# Substitutions in a minibinder against a Bacillota helix-turn-helix protein

The target is a DNA-binding helix-turn-helix protein from Bacillota.

Target sequence: MTISQAIGERILSLCKTRNITVNHLADMSGVWQSTLSEIVRGVSRNPRIKTLYQIATGFGMTLSEFLDFPEMNEVEFDDFN

Starting binder: MTIFEQTEELAQLIYRQFARQLARRQGRDEPADVDPGRVRREVRAIVRHVLENDLGIEDLMRGIAQLVARLN

The two are predicted to dock like this:
């Protein structure tokens, strides 16, 4: 599982916990629905940090809080060589 | 919101993940044989570069991986 896919799963998990749709999150974040859909579906290979910041803000979170999840913590840096 | 604030938050998260991975490789609870001040400064510089150039999460991780390789 890539880090980008893990981020997509994180977004879905948070949406489920907060009982909001992905389209509603797009509205809250100011991110295009198509951009958010590509991230969630795992099609976006390299989401920009600025976009992730917007998404986190849509959840009322800092970027650090948004990225602080188990799958991110298990990323092995050697895999990016 | 300032670039500095964004850089510091993200750098702290990345440093924690780096330190955890290094400690696991050493068989320890905390990393040893590294200068934490130097590592924090280098991580911060990478994070700042990524933010300033509107780069993605893969670019961030690649920069950190290159740092890990240099410390090895």
């Amino acid at each position: 599982m890539t880090i980008s896919q893990a981020i997509g799963e994180r977004i879905l998990s948070l949406c489920k916990t907060r009982n909001i749709t992905v389209n509603h999150l797009a509205d809250m974040s100011g991110v295009w629905q198509s951009t958010l859909s590509e991230i969630v579906r795992g099609v976006s290979r390299n989401p920009r940090i600025k976009t992730l910041y917007q998404i986190a803000t849509g959840f009322g979170m800092t970027l650090s809080e948004f990225l602080d999840f188990p799958e991110m913590n298990e990323v092995e840096f050697d895999d990016f060589n | 919101m300032t670039i500095f604030e964004q850089t510091e938050e993200l750098a702290q998260l990345i440093y924690r993940q780096f330190a955890r991975q290094l400690a696991r490789r050493q068989g320890r609870d905390e990393p040893a044989d590294v200068d934490p001040g130097r590592v924090r400064r280098e991580v911060r510089a990478i994070v700042r570069h990524v933010l300033e150039n509107d780069l993605g999460i893969e670019d961030l991780m690649r920069g950190i991986a290159q740092l890990v390789a240099r410390l090895n």

All structures and outcomes here are computed predictions, with nothing measured in a lab.

## Variant 1: Met61 to Phe

What does an aromatic ring do at position 61, in the binder's third helix?

Prediction: Computed binding holds steady. Phe keeps methionine's contacts with the target's Ile3, Met72, Phe77 and Phe80 and adds Val75, so this greasy patch seems to accept either side chain. The starting design remains the running best.

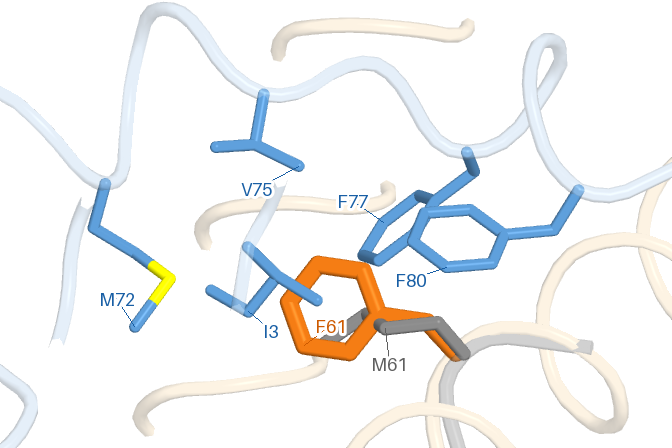
Met61 to Phe, with the old side chain gray, the new one orange, and target Ile3, Met72, Val75, Phe77 and Phe80 blue. Only one of the repeated predictions is pictured each time, with dashes for its possible hydrogen bonds; the discussion ignores those that don't recur across predictions.

## Variant 2: Ile57 to Trp, Ala65 to Ile

How do two larger side chains fare in helix 3?

Prediction: The modelled interaction gets weaker, and both are dropped. Trp57 reaches the target's Leu67 and Met72 but loses its Ile7, while Ile65 gives up target Phe77. Either substitution may disturb the fit.

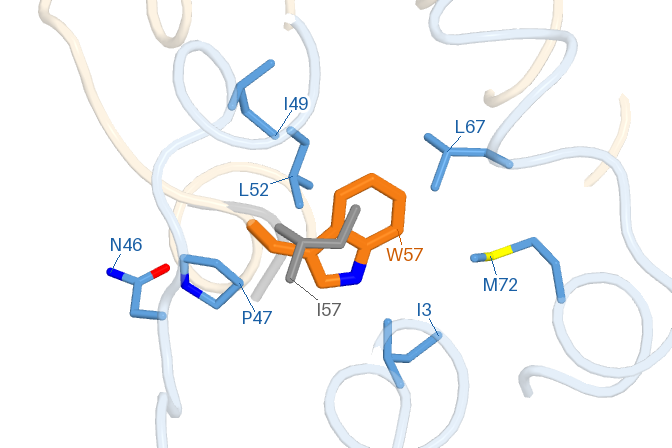
Ile57 to Trp among target Ile3, Pro47, Ile49, Leu67 and Met72.

## Variant 3: Arg20 to Lys, Asp54 to Asn, Ile64 to Tyr

What if helix 1, a loop and helix 3 change together?

Prediction: Computed binding goes down, so the running best stands. Neutral Asn54 loses the salt bridge to target Arg48, Lys20 only grazes target Asn73, and Tyr64 still meets target Phe77. The binder's Gln21 also loses its hydrogen bonds to the target backbone, leaving several possible causes.

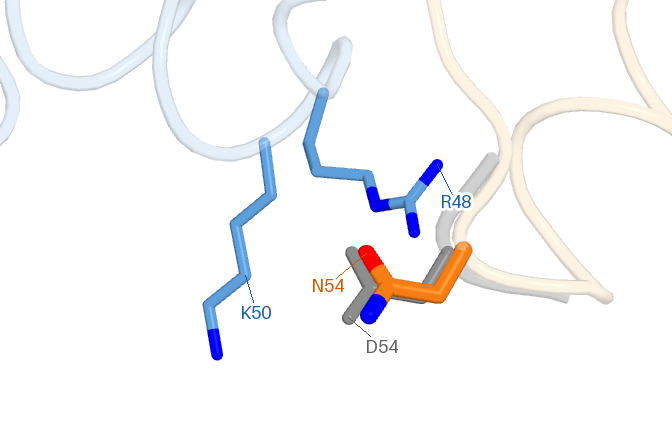
Asp54 to Asn beside target Arg48 and Lys50.

## Variant 4: Arg24 to Lys, Val68 to Asn

What comes of lysine in helix 1 and an amide late in helix 3?

Prediction: The modelled interaction is about the same, and neither is kept. Asn68 trades a nonpolar contact with target Phe77 for a hydrogen bond to target Asp78, perhaps an even exchange. Lys24 loses only a glancing touch on target Glu74.

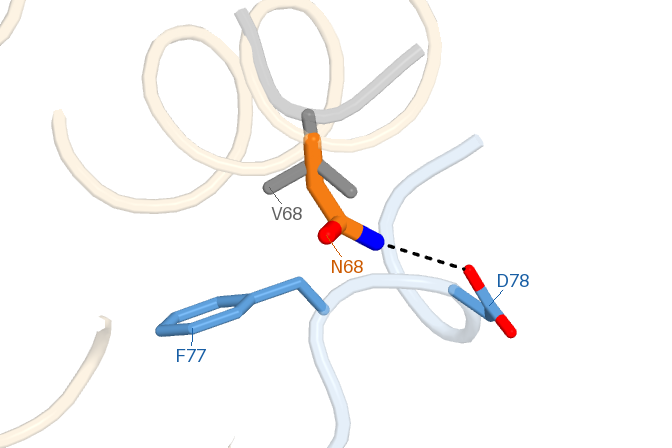
Val68 to Asn near target Phe77 and Asp78.

## Variant 5: Arg16 to Gly

What happens without this helix 1 side chain?

Prediction: Computed binding hardly moves. The salt bridge to target Asp68 disappears, which suggests it contributes little. The running best retains Arg16.

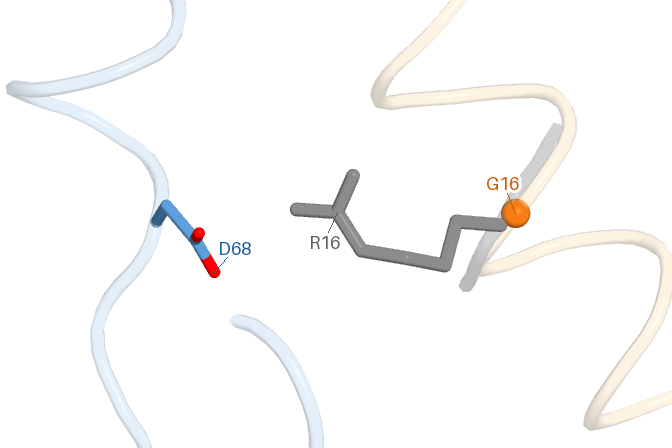
Arg16 to Gly opposite target Asp68.

## Variant 6: Leu13 to Arg, Ile64 to Trp

How do a new charge in helix 1 and a large ring in helix 3 fare?

Prediction: Computed binding goes up, making this the running best. Leu13 rested against the target's Leu67 and Asp68. Arginine, long and rich in donors, hydrogen bonds to the target's Ser64 side chain and the backbone of its Ser64 and Leu67. Trp64 loses isoleucine's contact with target Phe77, so Arg13 looks the likelier contributor, though it is not tested alone.

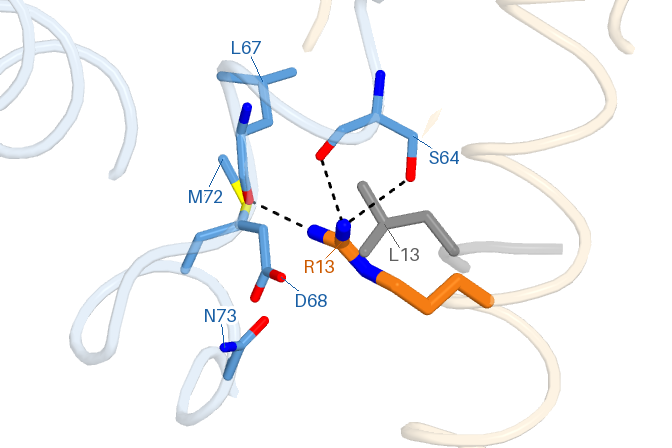
Leu13 to Arg alongside target Ser64, Leu67 and Asp68.

## Variant 7: Ile3 to Val, Arg13 to Lys, Glu58 to Ala

What does shortening three side chains in binder helices 1 and 3 do?

Prediction: The modelled interaction weakens, and the set is discarded. Lys13 forms a salt bridge with target Asp68 but lacks arginine's hydrogen bonds. Val3 loses target Lys50, and Ala58 loses the target's Ile3 and Phe80. Any of these losses could matter.

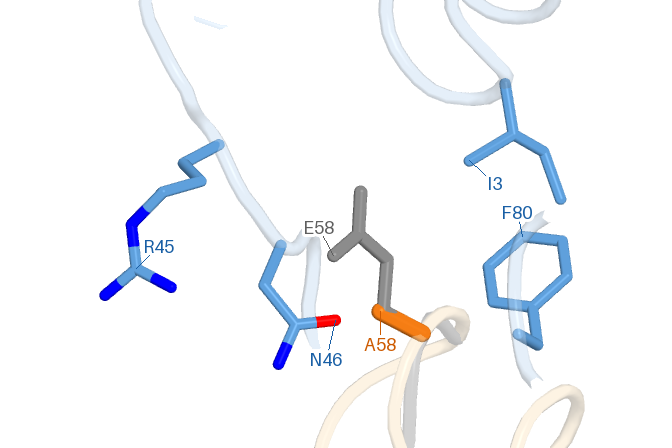
Glu58 to Ala near target Ile3, Asn46 and Phe80.

## Variant 8: Asp33 to Pro, Glu58 to Val, Asn72 to Gln

What about valine early in helix 3, plus two loop substitutions?

Prediction: The modelled interaction gets stronger, and all three join the running best. Val58 keeps glutamate's contacts with the target's Asn46 and Phe80, though not its Ile3. A compact nonpolar group may suit that aromatic neighbor better than a charge does. Pro33 and Gln72 make no lasting target contact, but could act indirectly.

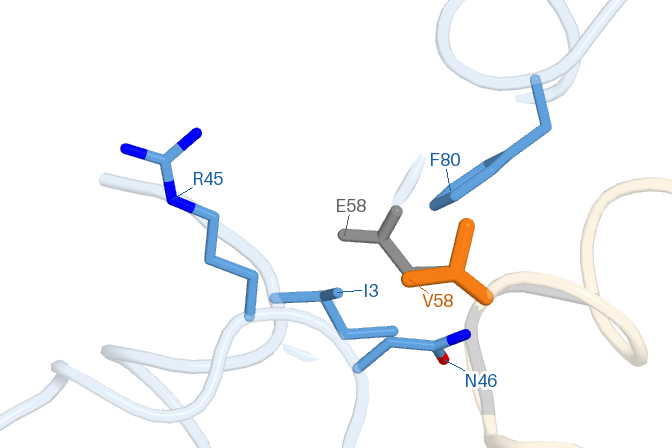
Glu58 to Val with target Ile3, Asn46 and Phe80.

## Variant 9: Ile57 to Tyr, Val58 to Tyr

How does helix 3 respond to adjacent tyrosines?

Prediction: Computed binding drops, so neither stays. Both positions keep their backbone hydrogen bonds, but Tyr57 leaves the target's Ile7, Ile49 and Leu52 for its Ile3. Tyr58 retains valine's partners. Together with variant 2, this hints that large rings fit poorly at position 57.

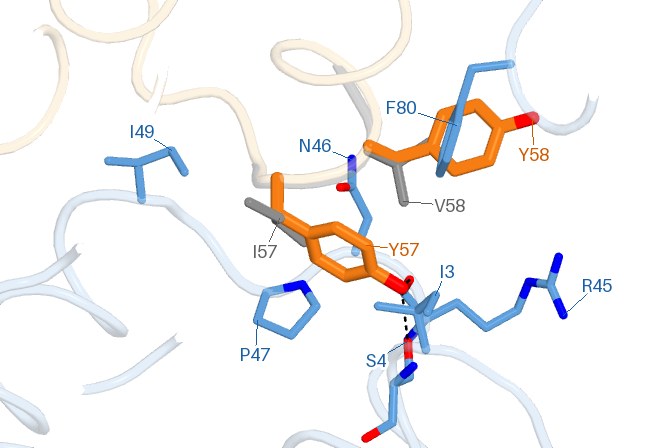
Ile57 to Tyr and Val58 to Tyr amid target Ile3, Asn46, Pro47, Ile49 and Phe80.

## Variant 10: Trp64 to Ile

What if this helix 3 position returns to its original residue?

Prediction: Computed binding rises, giving a new running best. Neither side chain steadily touches the target here, so direct contacts don't explain the gain. The binder's Thr7 now meets target Ile49, possibly because the helices settle differently around the smaller residue.

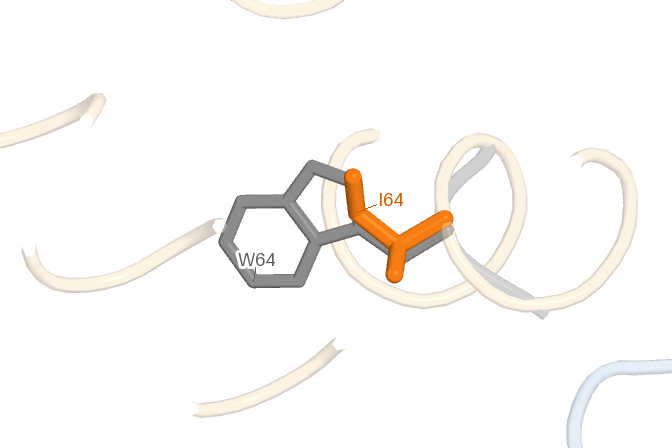
Trp64 to Ile, with no target residue close enough to draw.

## Variant 11: Met61 to Phe, Gln66 to Glu, Ala69 to Val

What do added bulk and charge do along helix 3?

Prediction: The modelled interaction stays level, and the running best is unchanged. Phe61 adds target Met72, while Val69 touches target Phe77 as alanine did. Position 66 still only brushes target Asn81.

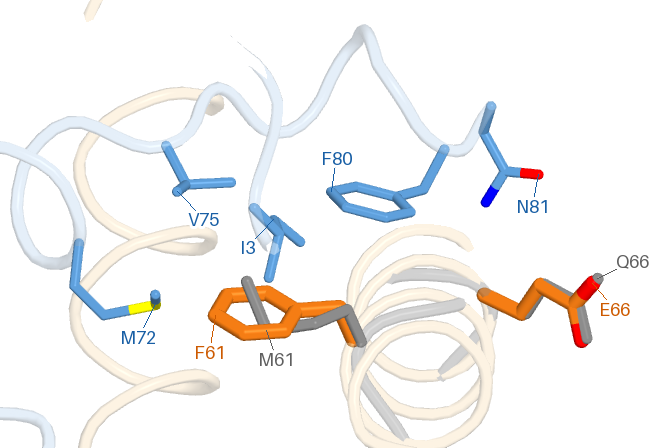
Met61 to Phe and Gln66 to Glu with target Ile3, Met72, Val75, Phe80 and Asn81.

## Variant 12: Ala65 to Ser

How does a hydroxyl fare at this helix 3 site?

Prediction: There is little change in computed binding, and alanine stays. Serine hydrogen bonds to the backbone of target Phe77 but loses the target's Phe80 and Asn81, changes that may cancel.

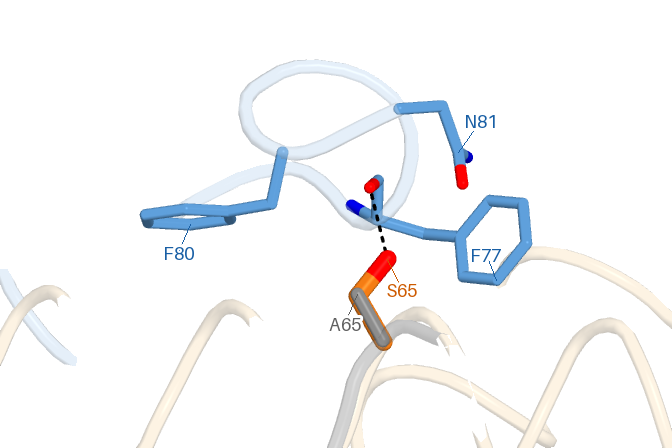
Ala65 to Ser beside target Phe77, Phe80 and Asn81.

## Variant 13: Ala65 to Phe

And a ring at the same site?

Prediction: Computed binding is again similar, so Phe is not adopted. It meets the same target residues as alanine: Phe77, Phe80 and Asn81. The site apparently has room for bulk without rewarding it.

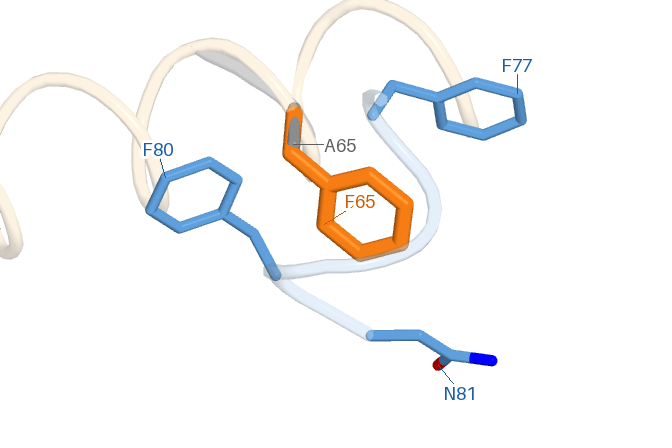
Ala65 to Phe against target Phe77, Phe80 and Asn81.

## Variant 14: Arg38 to Glu, Val58 to Leu

What follows from a charge reversal in helix 2 and leucine in helix 3?

Prediction: The modelled interaction is much as before, and neither carries forward. Leu58 keeps valine's partners and also reaches target Ile3. Position 38 has no stable target contact with either charge.

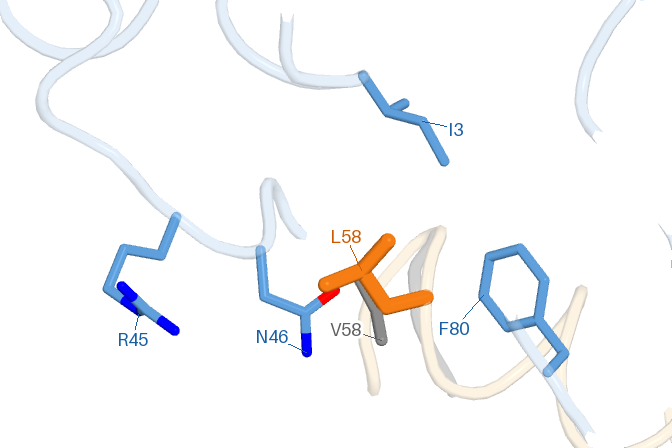
Val58 to Leu near target Ile3, Asn46 and Phe80.

## Variant 15: Leu10 to Phe

What does a ring do in place of this helix 1 leucine?

Prediction: Computed binding stays put, and leucine remains. Phe10 keeps target Leu67 and exchanges the target's Leu63 for its Ser64 and Met72, seemingly an equivalent fit.

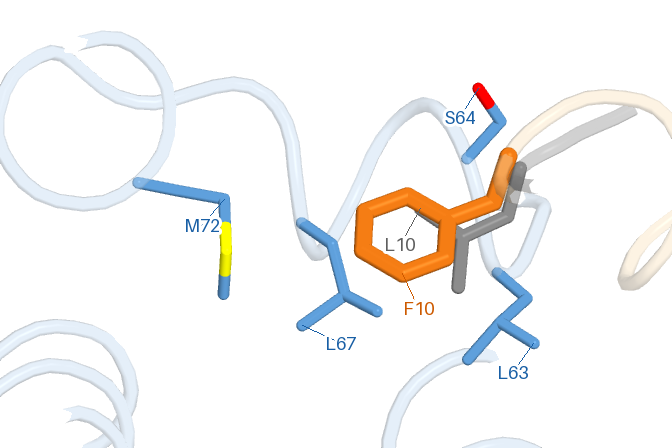
Leu10 to Phe among target Leu63, Ser64, Leu67 and Met72.

## Variant 16: Asp54 to Asn, Gln66 to Met

What if the loop loses a charge and helix 3 gains a methionine?

Prediction: The modelled interaction barely shifts, leaving the running best in place. Asn54 lies against target Arg48 without the salt bridge, and Met66, like glutamine, skims target Asn81. That bridge thus seems dispensable here, and its loss may not explain variant 3.

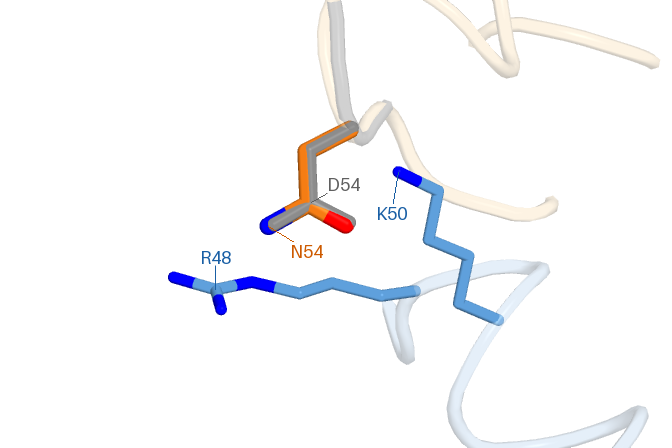
Asp54 to Asn next to target Arg48 and Lys50.

## Variant 17: Arg13 to Ile, Leu22 to Tyr

How do isoleucine and tyrosine fare in helix 1?

Prediction: Computed binding is roughly unchanged, and neither is retained. Ile13 loses arginine's hydrogen bonds, while Tyr22 keeps leucine's contact with target Phe77. New contacts from binder Glu9 to target Ser64 and binder Phe18 to target Phe80 may compensate, so Arg13 does not appear essential.

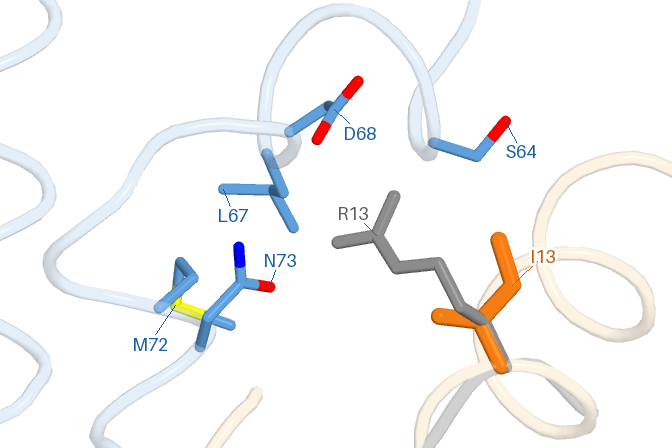
Arg13 to Ile by target Ser64, Leu67 and Asp68.

## The final design

The overall best is variant 10, with predicted binding far stronger than at the start. It carries Leu13 to Arg, Asp33 to Pro, Glu58 to Val and Asn72 to Gln.

Final binder: MTIFEQTEELAQRIYRQFARQLARRQGRDEPAPVDPGRVRREVRAIVRHVLENDLGIVDLMRGIAQLVARLQ

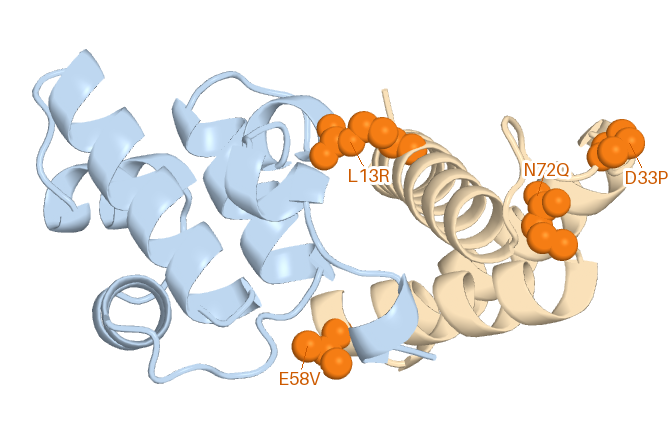
The final complex, with the target pale blue, the binder pale orange and side chains that differ from the start as orange spheres.

## What this target wants

The predictions favor nonpolar cover for two target patches. The binder's Val50, Leu51, Ile57 and Leu60 gather around target Ile49, while its Phe18, Leu22, Met61 and Ala65 cover the target's Val75, Phe77 and Phe80. Hydrogen bonds border both: the binder backbone at 55, 57 and 58 engages the target's Asn46, Pro47 and Ile49, and binder Gln17 and Gln21 reach the target backbone from Met72 to Phe77.

Within the binder, the favored choices are isoleucine at 57 and 64, valine or leucine at 58, and arginine at 13, although isoleucine there does as well alongside Tyr22. Most of these preferences are inferred from grouped substitutions. Positions 10, 61 and 65 accept phenylalanine without gain, and the salt bridges from 16 and 54 look optional. The predictions argue against tryptophan at 64 and, less certainly, against large rings at 57 or trimming positions 3, 13 and 58 together.